Substitutions in a minibinder designed against AcuB

The target was the acetoin utilization protein AcuB from Bacillaceae, possibly a single domain of it.

Target sequence: MKIKTIMRTNVPTLTNTHTIEDAIALMESASIRHIPITNGDTAVIGIVSDRDIRDIRPSTLSVTKEATDFLQPVTKIMSTPVLTAHPDDDVQEVARLFFQHRVGCLPVVDNDRLAGLITESDMLYSLTKLLGADQPSSIIEVCVHNRPGQLADVATVFKKERINIVSAVAYPSKKADKYMLSFRVQTIDPRRIIAALQLAGYEVYNPPFPVLGGSNE

Starting minibinder: DDDDDDRRFRSFRKDGLLYGVLEFTFQGYRFVVILVVELRGDSLLVRVYDPQIDPRGDVYKDYLVVILS

Co-folded model of the target and the binder:
């Protein structure tokens, strides 16, 4: 999945001539928590977050420090050097950057120009959408032999029962020479499809859920 | 409802793991989804939990998706 499909576009920015007060105002007016900082309209030189501003709040200042500290340039508090992503990067590449560098937000840059913004939360939410977990659904797992065509054969049972498959993944079973096919399906009562799969001869696993007919391990 | 207004998503880090929690309501049912992401070497291990309550209160299914580098 390419970052360009999940990144935020039309990103508000500030320049190195703007103040911390300007950043606070923009965060409030645009309801945003991160602002890329540019050197005019060409290159991203940093990023400022609501956390960066919180770390300079007057509650941590001496009696001689006042709200006028917010008139200082944003460049005094911005994160720099800034780590960036490319619109054609895959989500796993960007996820690795978030983990390795402990950043919560990345500007997305193409040919030295700001193309968008991606936050750690946006990435995580996109993973839930990719897996179909953001929809009313049930999880059904089927243990199959590690042979070609198993996914297609199992999916035919869902087709016959007119059950929409929201996502399907395959991973190795703990049992040798077997795979787990994990389906997220568009139903909140999976009892009929479980029965159909069992009648077709499949070993079916289903999480214990109030609508389930029993325990599976 | 038909609206997504009760949809809430939050994320946080704890003990080297990255968590996402998605909550929403559909046709009177409450859905809670927990995403757990871990970096193991060069690989991302992604787990999705539907910790929906059975009558005994147990948390029941992880759903493993490995994103390889």
């Amino acid at each position: 999945m390419k970052i360009k499909t999940i990144m935020r576009t039309n990103v508000p920015t500030l320049t190195n001539t703007h103040t911390i007060e300007d950043a606070i105002a923009l965060m409030e007016s645009a309801s945003i928590r991160h602002i890329p900082i540019t050197n005019g309209d060409t290159a991203v030189i940093g990023i400022v977050s609501d956390r960066d501003i919180r770390d300079i709040r007057p509650s941590t200042l001496s009696v001689t420090k006042e709200a006028t500290d917010f008139l200082q340039p944003v460049t005094k508090i911005m994160s720099t050097p800034v780590l960036t992503a490319h619109p054609d990067d895959d989500v796993q590449e960007v996820a690795r950057l978030f983990f390795q560098h402990r950043v919560g937000c990345l500007p997305v840059v193409d040919n030295d120009r700001l193309a968008g913004l991606i936050t750690e939360s946006d990435m995580l939410y996109s993973l839930t959408k990719l897996l179909g977990a953001d929809q009313p659904s049930s999880i059904i797992e089927v243990c199959v032999h590690n042979r070609p065509g198993q996914l297609a054969d199992v999916a035919t049972v869902f087709k016959k029962e007119r059950i929409n498959i929201v996502s399907a993944v395959a991973y190795p079973s703990k049992k040798a020479d077997k795979y787990m096919l994990s389906f997220r399906v568009q139903t909140i009562d999976p009892r009929r499809i479980i029965a159909a799969l069992q009648l077709a001869g499949y070993e079916v696993y289903n999480p214990p859920f109030p609508v389930l007919g029993g325990s599976n391990e | 409802d038909d609206d997504d207004d009760d949809r809430r998503f939050r994320s946080f880090r704890k003990d080297g793991l990255l968590y996402g929690v998605l909550e929403f309501t559909f046709q009177g049912y409450r859905f809670v989804v927990i995403l757990v992401v871990e970096l193991r070497g060069d690989s991302l291990l992604v787990r999705v939990y539907d910790p929906q309550i059975d009558p005994r209160g147990d948390v029941y299914k992880d759903y493993l998706v490995v994103i390889l580098s």

However plausible they look, the structures and binding effects below were all computed, not measured.

The first design, D50E+Q52I+L64T in the binder, ranked better than the starting sequence. On strand 4, E50 kept the salt bridge that D50 had made with the target's R184, now on a longer side chain. Nearby Q52 had rested against target F209, whereas I52 only grazed target S137. On strand 5, position 64 traded light contact with the target's V169 and Y171 for equally light contact with its I139, E141 and S182. The binder also settled differently, and its L35 left target L127. These contacts offered no clear reason for the gain, and no one substitution could be credited. All three were carried forward in the new parent, meaning the best design so far and the basis for the next comparison.

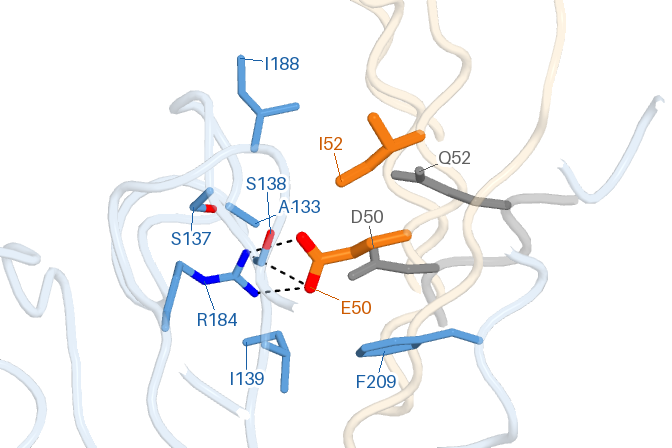
D50E and Q52I near target S137, I139, R184 and F209, with old side chains in gray, new ones in orange and target residues in blue. Here and below, any dashes link polar atoms that lie close in one sampled model; the description keeps to bonds found in a majority of the models.

I52V+Y63H ranked worse than that parent. Valine, a carbon shorter than isoleucine, lost the faint touch on target S137, while position 63 on strand 5 went from brushing target E141 to brushing target N216. Elsewhere the binder's V33 came off target A133, although its R13, L35 and I53 picked up the target's R102, L127 and I188, respectively. With gains alongside losses, the cause was unclear. Neither substitution was kept.

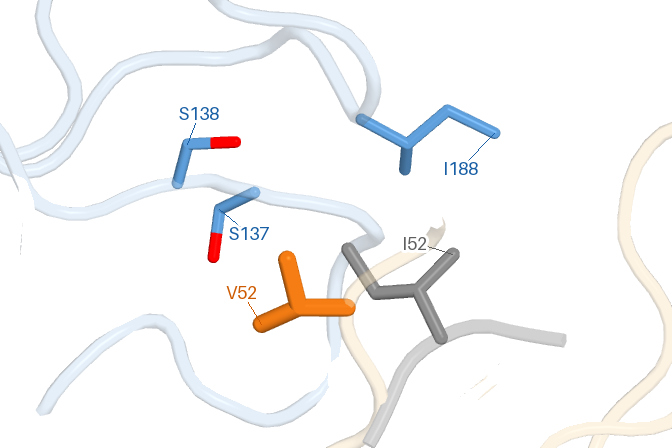
I52V beside target S137, S138 and I188.

With F9V+L18R+L39I, the design ranked far worse, and no reliable placement on the target emerged. In the parent, F9 on strand 1 had lain against the target's S121, L124 and Y125, L18 on strand 2 against its F99, E120 and L124, and L39 on strand 3 against its F99. All three thus covered a largely hydrophobic helical surface. Removing a ring and putting a charge next to F99 and L124 probably disrupted that cover, even with acidic E120 available to the arginine. The parent was retained.

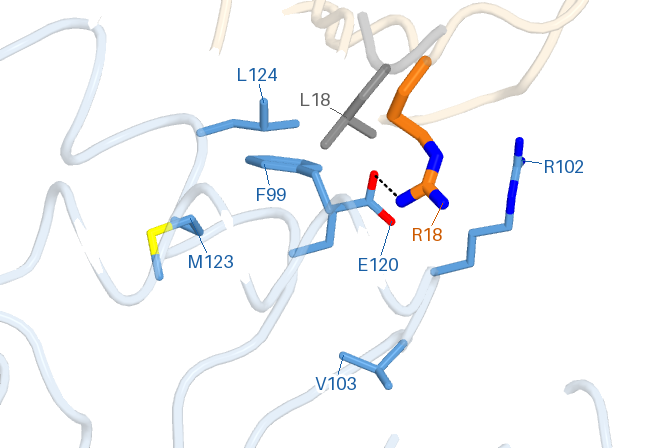
L18R among target F99, R102, V103, E120, M123 and L124.

F31M+V37A+E50D also ranked far worse and was discarded. On strand 3, F31 had contacted the target's P136 and I188, but the flexible methionine found no lasting partner. Shortening V37 on the same strand preserved contact with target F99 and lost target L124. The binder's F24 also came away from target Q135 and P136, and its L68 from target Q92. Because D50 still paired with target R184, the lost hydrophobic packing seemed the likelier cause.

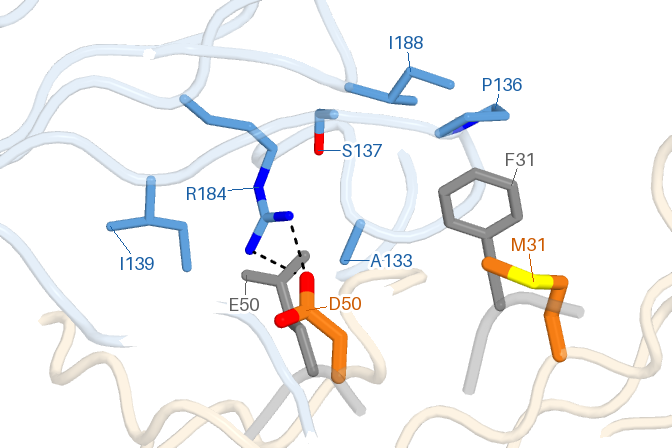
E50D and F31M with target P136, I139, R184 and I188.

The next design carried F24K+L44V and ranked far worse, with no trustworthy model of the complex. F24 on strand 2 had spread its ring over the target's D134, Q135 and P136 loop, and L44 on strand 4 had reached the target's A95 and F99. Lysine might in principle pair with D134, but it lacks a flat face to lay on a proline, and valine has less reach than leucine. Either change could have been responsible, and both were dropped.

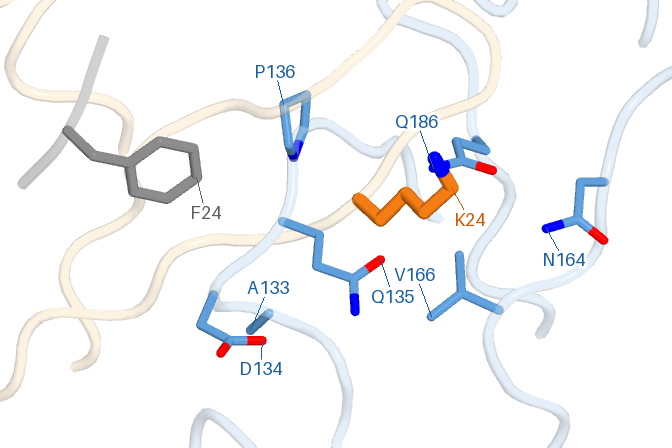
F24K near target D134, Q135 and P136, with the variant overlaid on the earlier design's pose.

V37S+V59Y+L68Q ranked worse. The small, polar S37 only skimmed the target's F99 and L124, where valine had fitted snugly. On strand 5, Y59 made fuller contact with target P210 than valine had, and Q68 replaced leucine's packing against target Q92 with a backbone hydrogen bond. The binder moved, gaining contacts with the target's L131, A133 and I188 but losing the hydrogen bond from its own D42 backbone to target R96. The additions apparently did not make up for poorer cover of the hydrophobic patch, so the parent stayed.

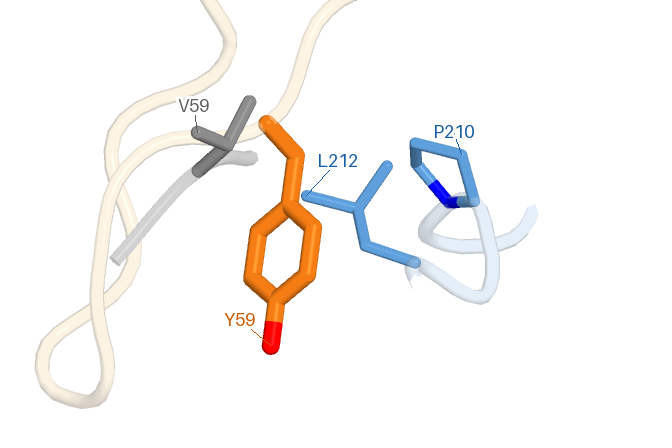
V59Y next to target P210 and L212.

D58N+L68I left the ranking about the same. Position 58 on strand 5 had no persistent target partner as either aspartate or asparagine, and I68 gave up the contact that leucine had made with target Q92. That contact therefore looked dispensable in this setting. The pair was not adopted.

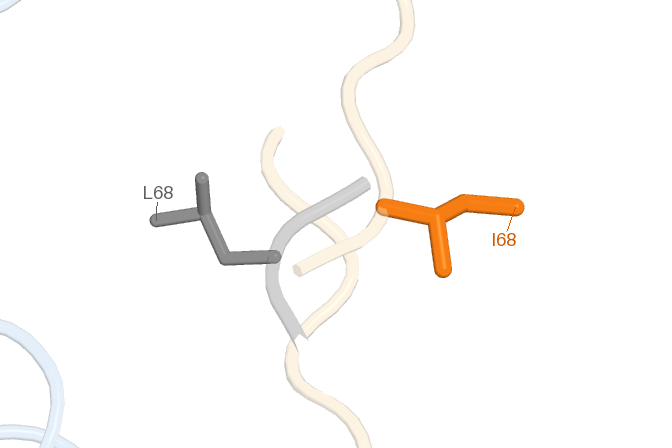
L68I, with the old binder overlaid on the new pose and no target residue near enough to draw.

G20A+D62Y ranked better than the parent. Glycine 20 on strand 2 had hardly reached target L124, and alanine's methyl group now sat against it. On strand 5, D62 had contacted target I139 and hydrogen bonded to its backbone. Tyrosine gave up the bond but lay against both I139 and the target's P207. The binder's L35 also regained target L127, and its L44 added target Q92. Both substitutions brought nonpolar surface to nonpolar partners, a plausible reason for the gain, though their shares could not be separated. This became the parent.

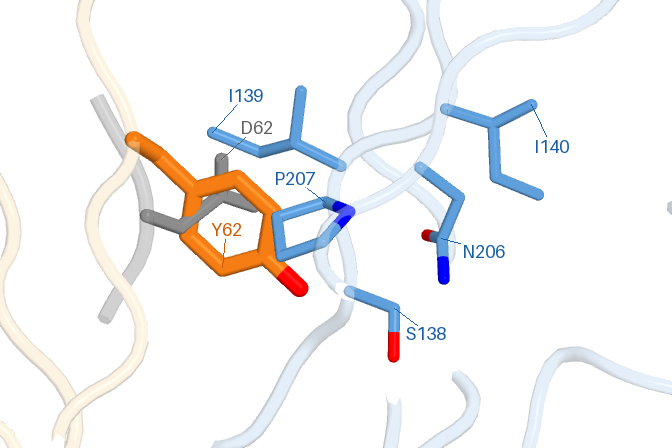
D62Y alongside target I139, N206 and P207.

Combining L39E+D58E+L68V gave a design that ranked worse. L39 had lain against the target's R96 and F99. Glutamate kept only F99 and formed no salt bridge with the arginine. E58 stayed unengaged, like the aspartate before it, while V68 contacted target Q92 more fully than leucine had in this parent. The binder's L35, V37 and L44 lost the target's L127, L124 and Q92, respectively. A charge at the edge of the hydrophobic patch may have loosened the surrounding fit. None of the three was kept.

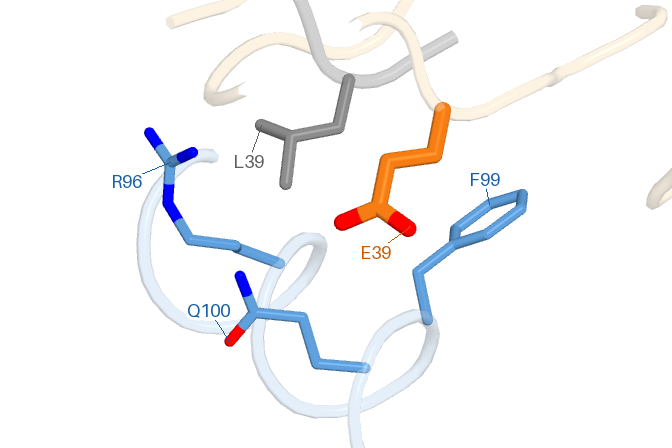
L39E facing target R96, F99 and Q100.

F24Y+F31D+E38K ranked far worse and was set aside. Tyrosine adds only a hydroxyl, yet Y24 retained just a glancing touch on target P136 out of phenylalanine's broad loop contact. D31 lost P136 altogether, and position 38 on strand 3 brushed target F99 with either charge. The binder's L22, Y29 and V33 also separated from the target's Y125, I188 and A133, respectively. An acid in place of a ring probably unsettled the aromatic cluster around P136, so the tyrosine could not be judged alone.

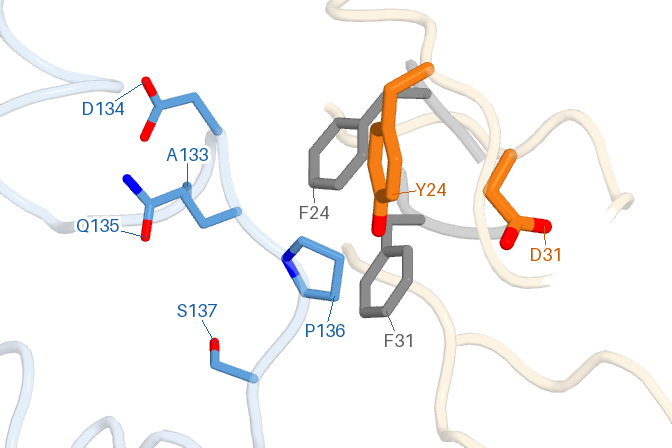
F24Y and F31D by the target loop from A133 to S137.

For L39P+E50K, the ranking was again far worse. Proline kept target F99 but lost target R96, and its missing backbone NH generally suits a strand poorly. Reversing the charge at 50 removed the salt bridge with target R184, and lysine instead hydrogen bonded to the target's Q135 backbone and to S137. The binder repositioned, picking up the target's T128, L131 and L212 while its F9 left target S121 and its L22 left target Y125. Strand distortion and the lost charge pair were both reasonable suspects. The parent was unchanged.

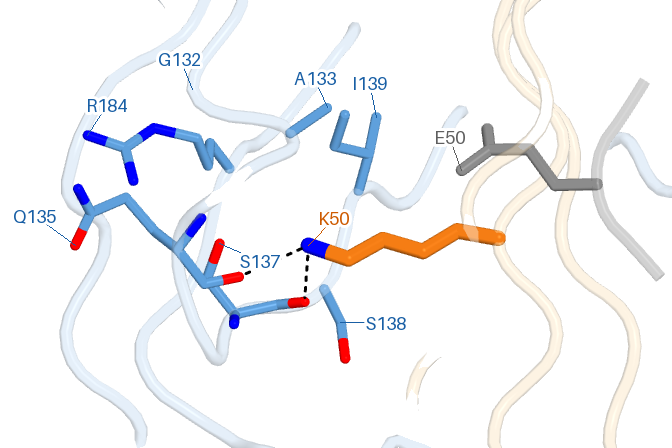
E50K near target Q135, S137 and R184.

F9Q+Y60K ranked far worse, and the binder could not be placed with any certainty. The substitutions removed one ring from the target's S121, L124 and Y125, and another, on strand 5, from the target's F209. Flexible polar side chains were probably poor replacements against those leucine and aromatic surfaces. Both were rejected.

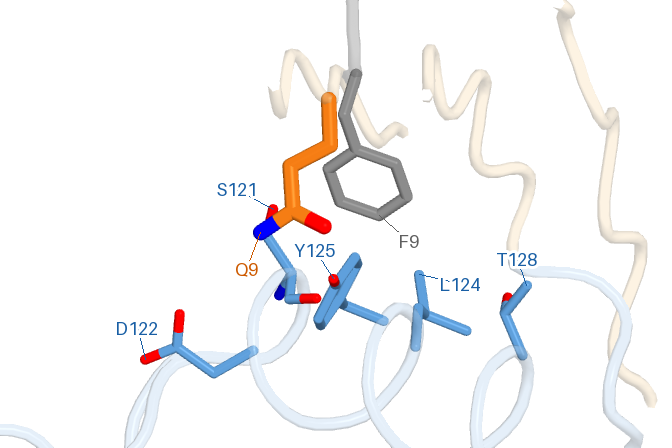
F9Q with target S121, L124, Y125 and T128.

The design with F31Y+L44F+Y60L ranked worse. Y31 still rested on target P136. The bulkier F44 kept the target's A95 and F99 and exchanged its Q92 for R96, while L60 lost target F209 and merely grazed target G214. The binder's S11 gained packing against target S121, but its L22, V37 and L39 lost the target's Y125, L124 and R96, respectively. The larger ring at 44 may have displaced its neighbors, or the missing ring at 60 may have mattered more. The parent carried on.

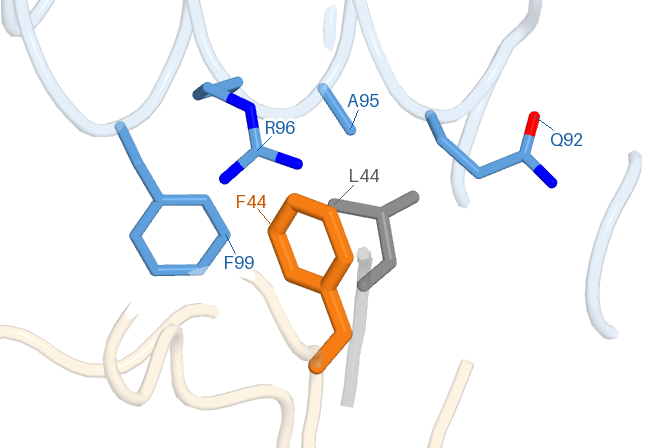
L44F against target Q92, A95, R96 and F99.

F9L+E50W ranked far worse and yielded no dependable binding arrangement. Leucine kept position 9 hydrophobic but offered less surface to the target's L124 and Y125, and tryptophan could not make the salt bridge with target R184. Every replacement of F9 had now accompanied this kind of result, which suggested a need for the ring, although other substitutions were always present. Neither change was retained.

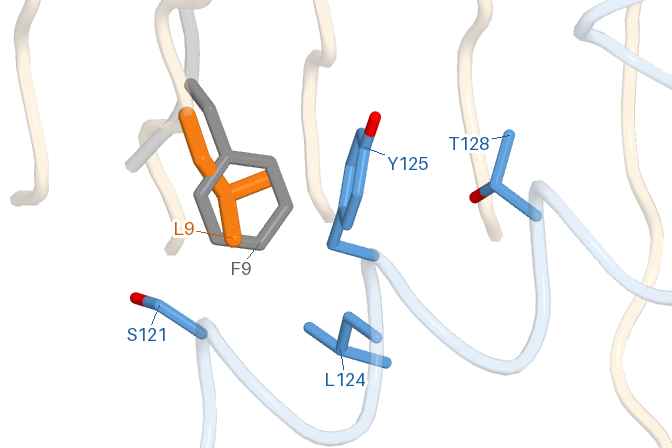
F9L beside target S121, L124, Y125 and T128.

Despite being chemically conservative, L17I+F24L+Y62F ranked far worse. On strand 2, I17 lost a marginal touch on target F99, and L24 held the target's Q135 and P136 but no longer its D134. F62 kept the target's I139 and P207 and added P210. Elsewhere the binder's L22, Y29 and L44 lost the target's Y125, I188 and Q92, respectively. Since position 62 remained well packed, reduced cover of the loop at 24 was one likely explanation. The set was dropped.

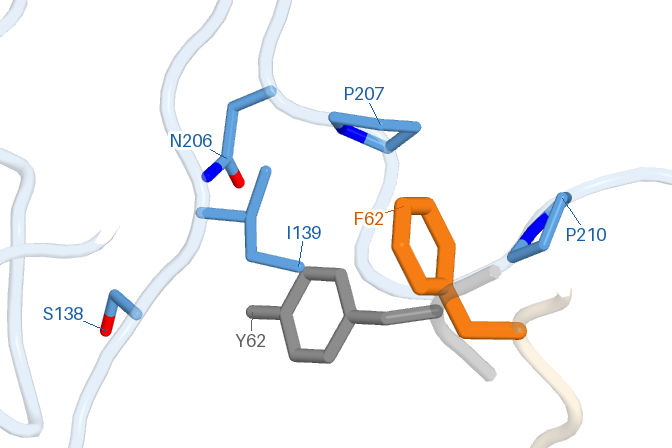
Y62F near target I139, P207 and P210.

F26I+Y60L likewise ranked far worse. F26 on strand 2 had spanned the target's P136 and I188, whereas isoleucine reached only P136. L60 again lost target F209, this time just brushing target V211. The binder's F24 and F31 both came off P136, and its L18 came off target L124. This suggested that the rings around P136 supported one another, though Y60L could have contributed. The parent stood.

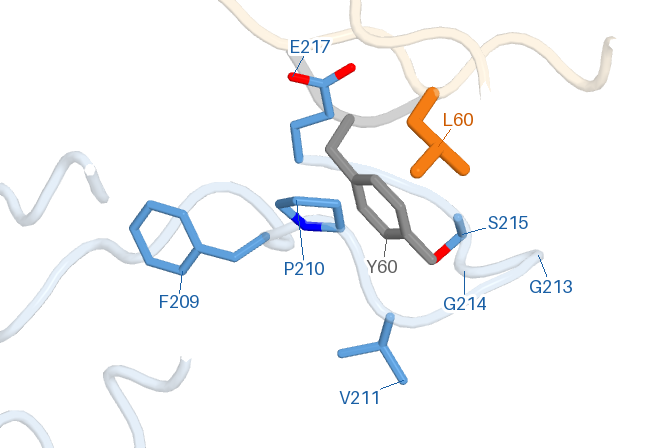
Y60L with target F209, P210, V211 and G214.

E50D+P51Y+D58N ranked better. Restored to aspartate, position 50 kept its salt bridge with target R184 and also lay against target I139. Neither proline nor tyrosine at 51 held a target contact, so any benefit there may have come from the shape of strand 4. N58 now rested on target P210, which it had not done in the earlier design containing D58N. The binder's L22 lost target Y125, evidently a tolerable loss. E50D and D58N had each appeared before without an improvement, so the credit belonged to this combination on this parent. All three were carried forward.

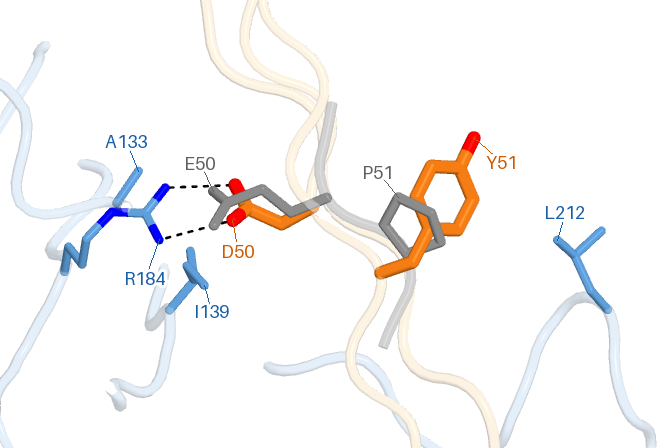
E50D and P51Y near target A133, I139, R184 and L212.

F24D+D42W+L44W ranked far worse than the new parent. D24 lost the whole contact with the target's D134 to P136 loop, perhaps repelled by D134 as well as being too small. In a binder loop, W42 only skimmed target R96, as aspartate had. W44 kept target A95 and hydrogen bonded to the target's Q92 backbone, but lost target F99. The binder shifted and gained hydrogen bonds to the target's V103 and R96, while its R7 lost the bond to the D134 backbone and its V37 left F99. The new polar contacts apparently could not replace the lost packing, and the design was discarded.

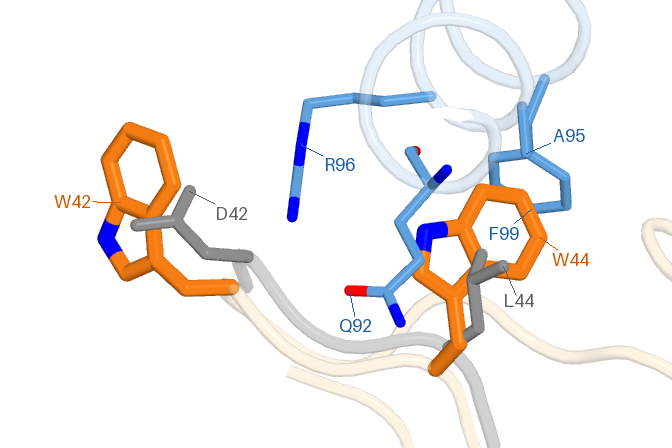
L44W and D42W by target Q92, A95, R96 and F99.

The best design overall was therefore the one made by E50D+P51Y+D58N. It ranked far better than the start and had a confidently predicted interface. Its net substitutions were G20A+P51Y+Q52I+D58N+D62Y+L64T, with position 50 back at aspartate.

Final minibinder: DDDDDDRRFRSFRKDGLLYAVLEFTFQGYRFVVILVVELRGDSLLVRVYDYIIDPRGNVYKYYTVVILS

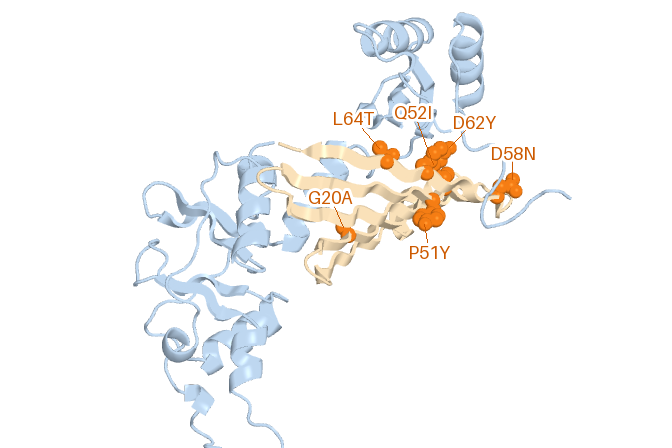
The final complex, with the target in pale blue, the binder in pale orange and side chains that differ from the start as orange spheres.

For this target, the predictions favored a binder sheet covering two hydrophobic areas. On the helical surface around the target's F99, L124 and Y125, that meant a ring at binder position 9, leucines at 18, 35, 39 and 44, valine at 37 and alanine at 20. Around the target's P136 and I188, it meant an aromatic cluster of F24, F26, Y29 and F31. On strand 5, the favored binder had tyrosine at 62 against target I139 and P207, and kept tyrosine at 60. Polar anchors completed the interface: an acid at binder position 50, either aspartate or glutamate, for target R184, binder R13 for target E120 and the F98 backbone, binder S11 for target S121, and binder R7 for the target's D134 backbone.

The predictions disfavored designs that replaced those rings with aliphatic or polar side chains, put charges on the hydrophobic patches, shrank V37, resized L44, put proline at 39 or removed the acid at 50. Extra contacts elsewhere did not rescue such designs. Because the substitutions always came in groups, these preferences were best supported where the same pattern recurred, as at binder positions 9 and 24.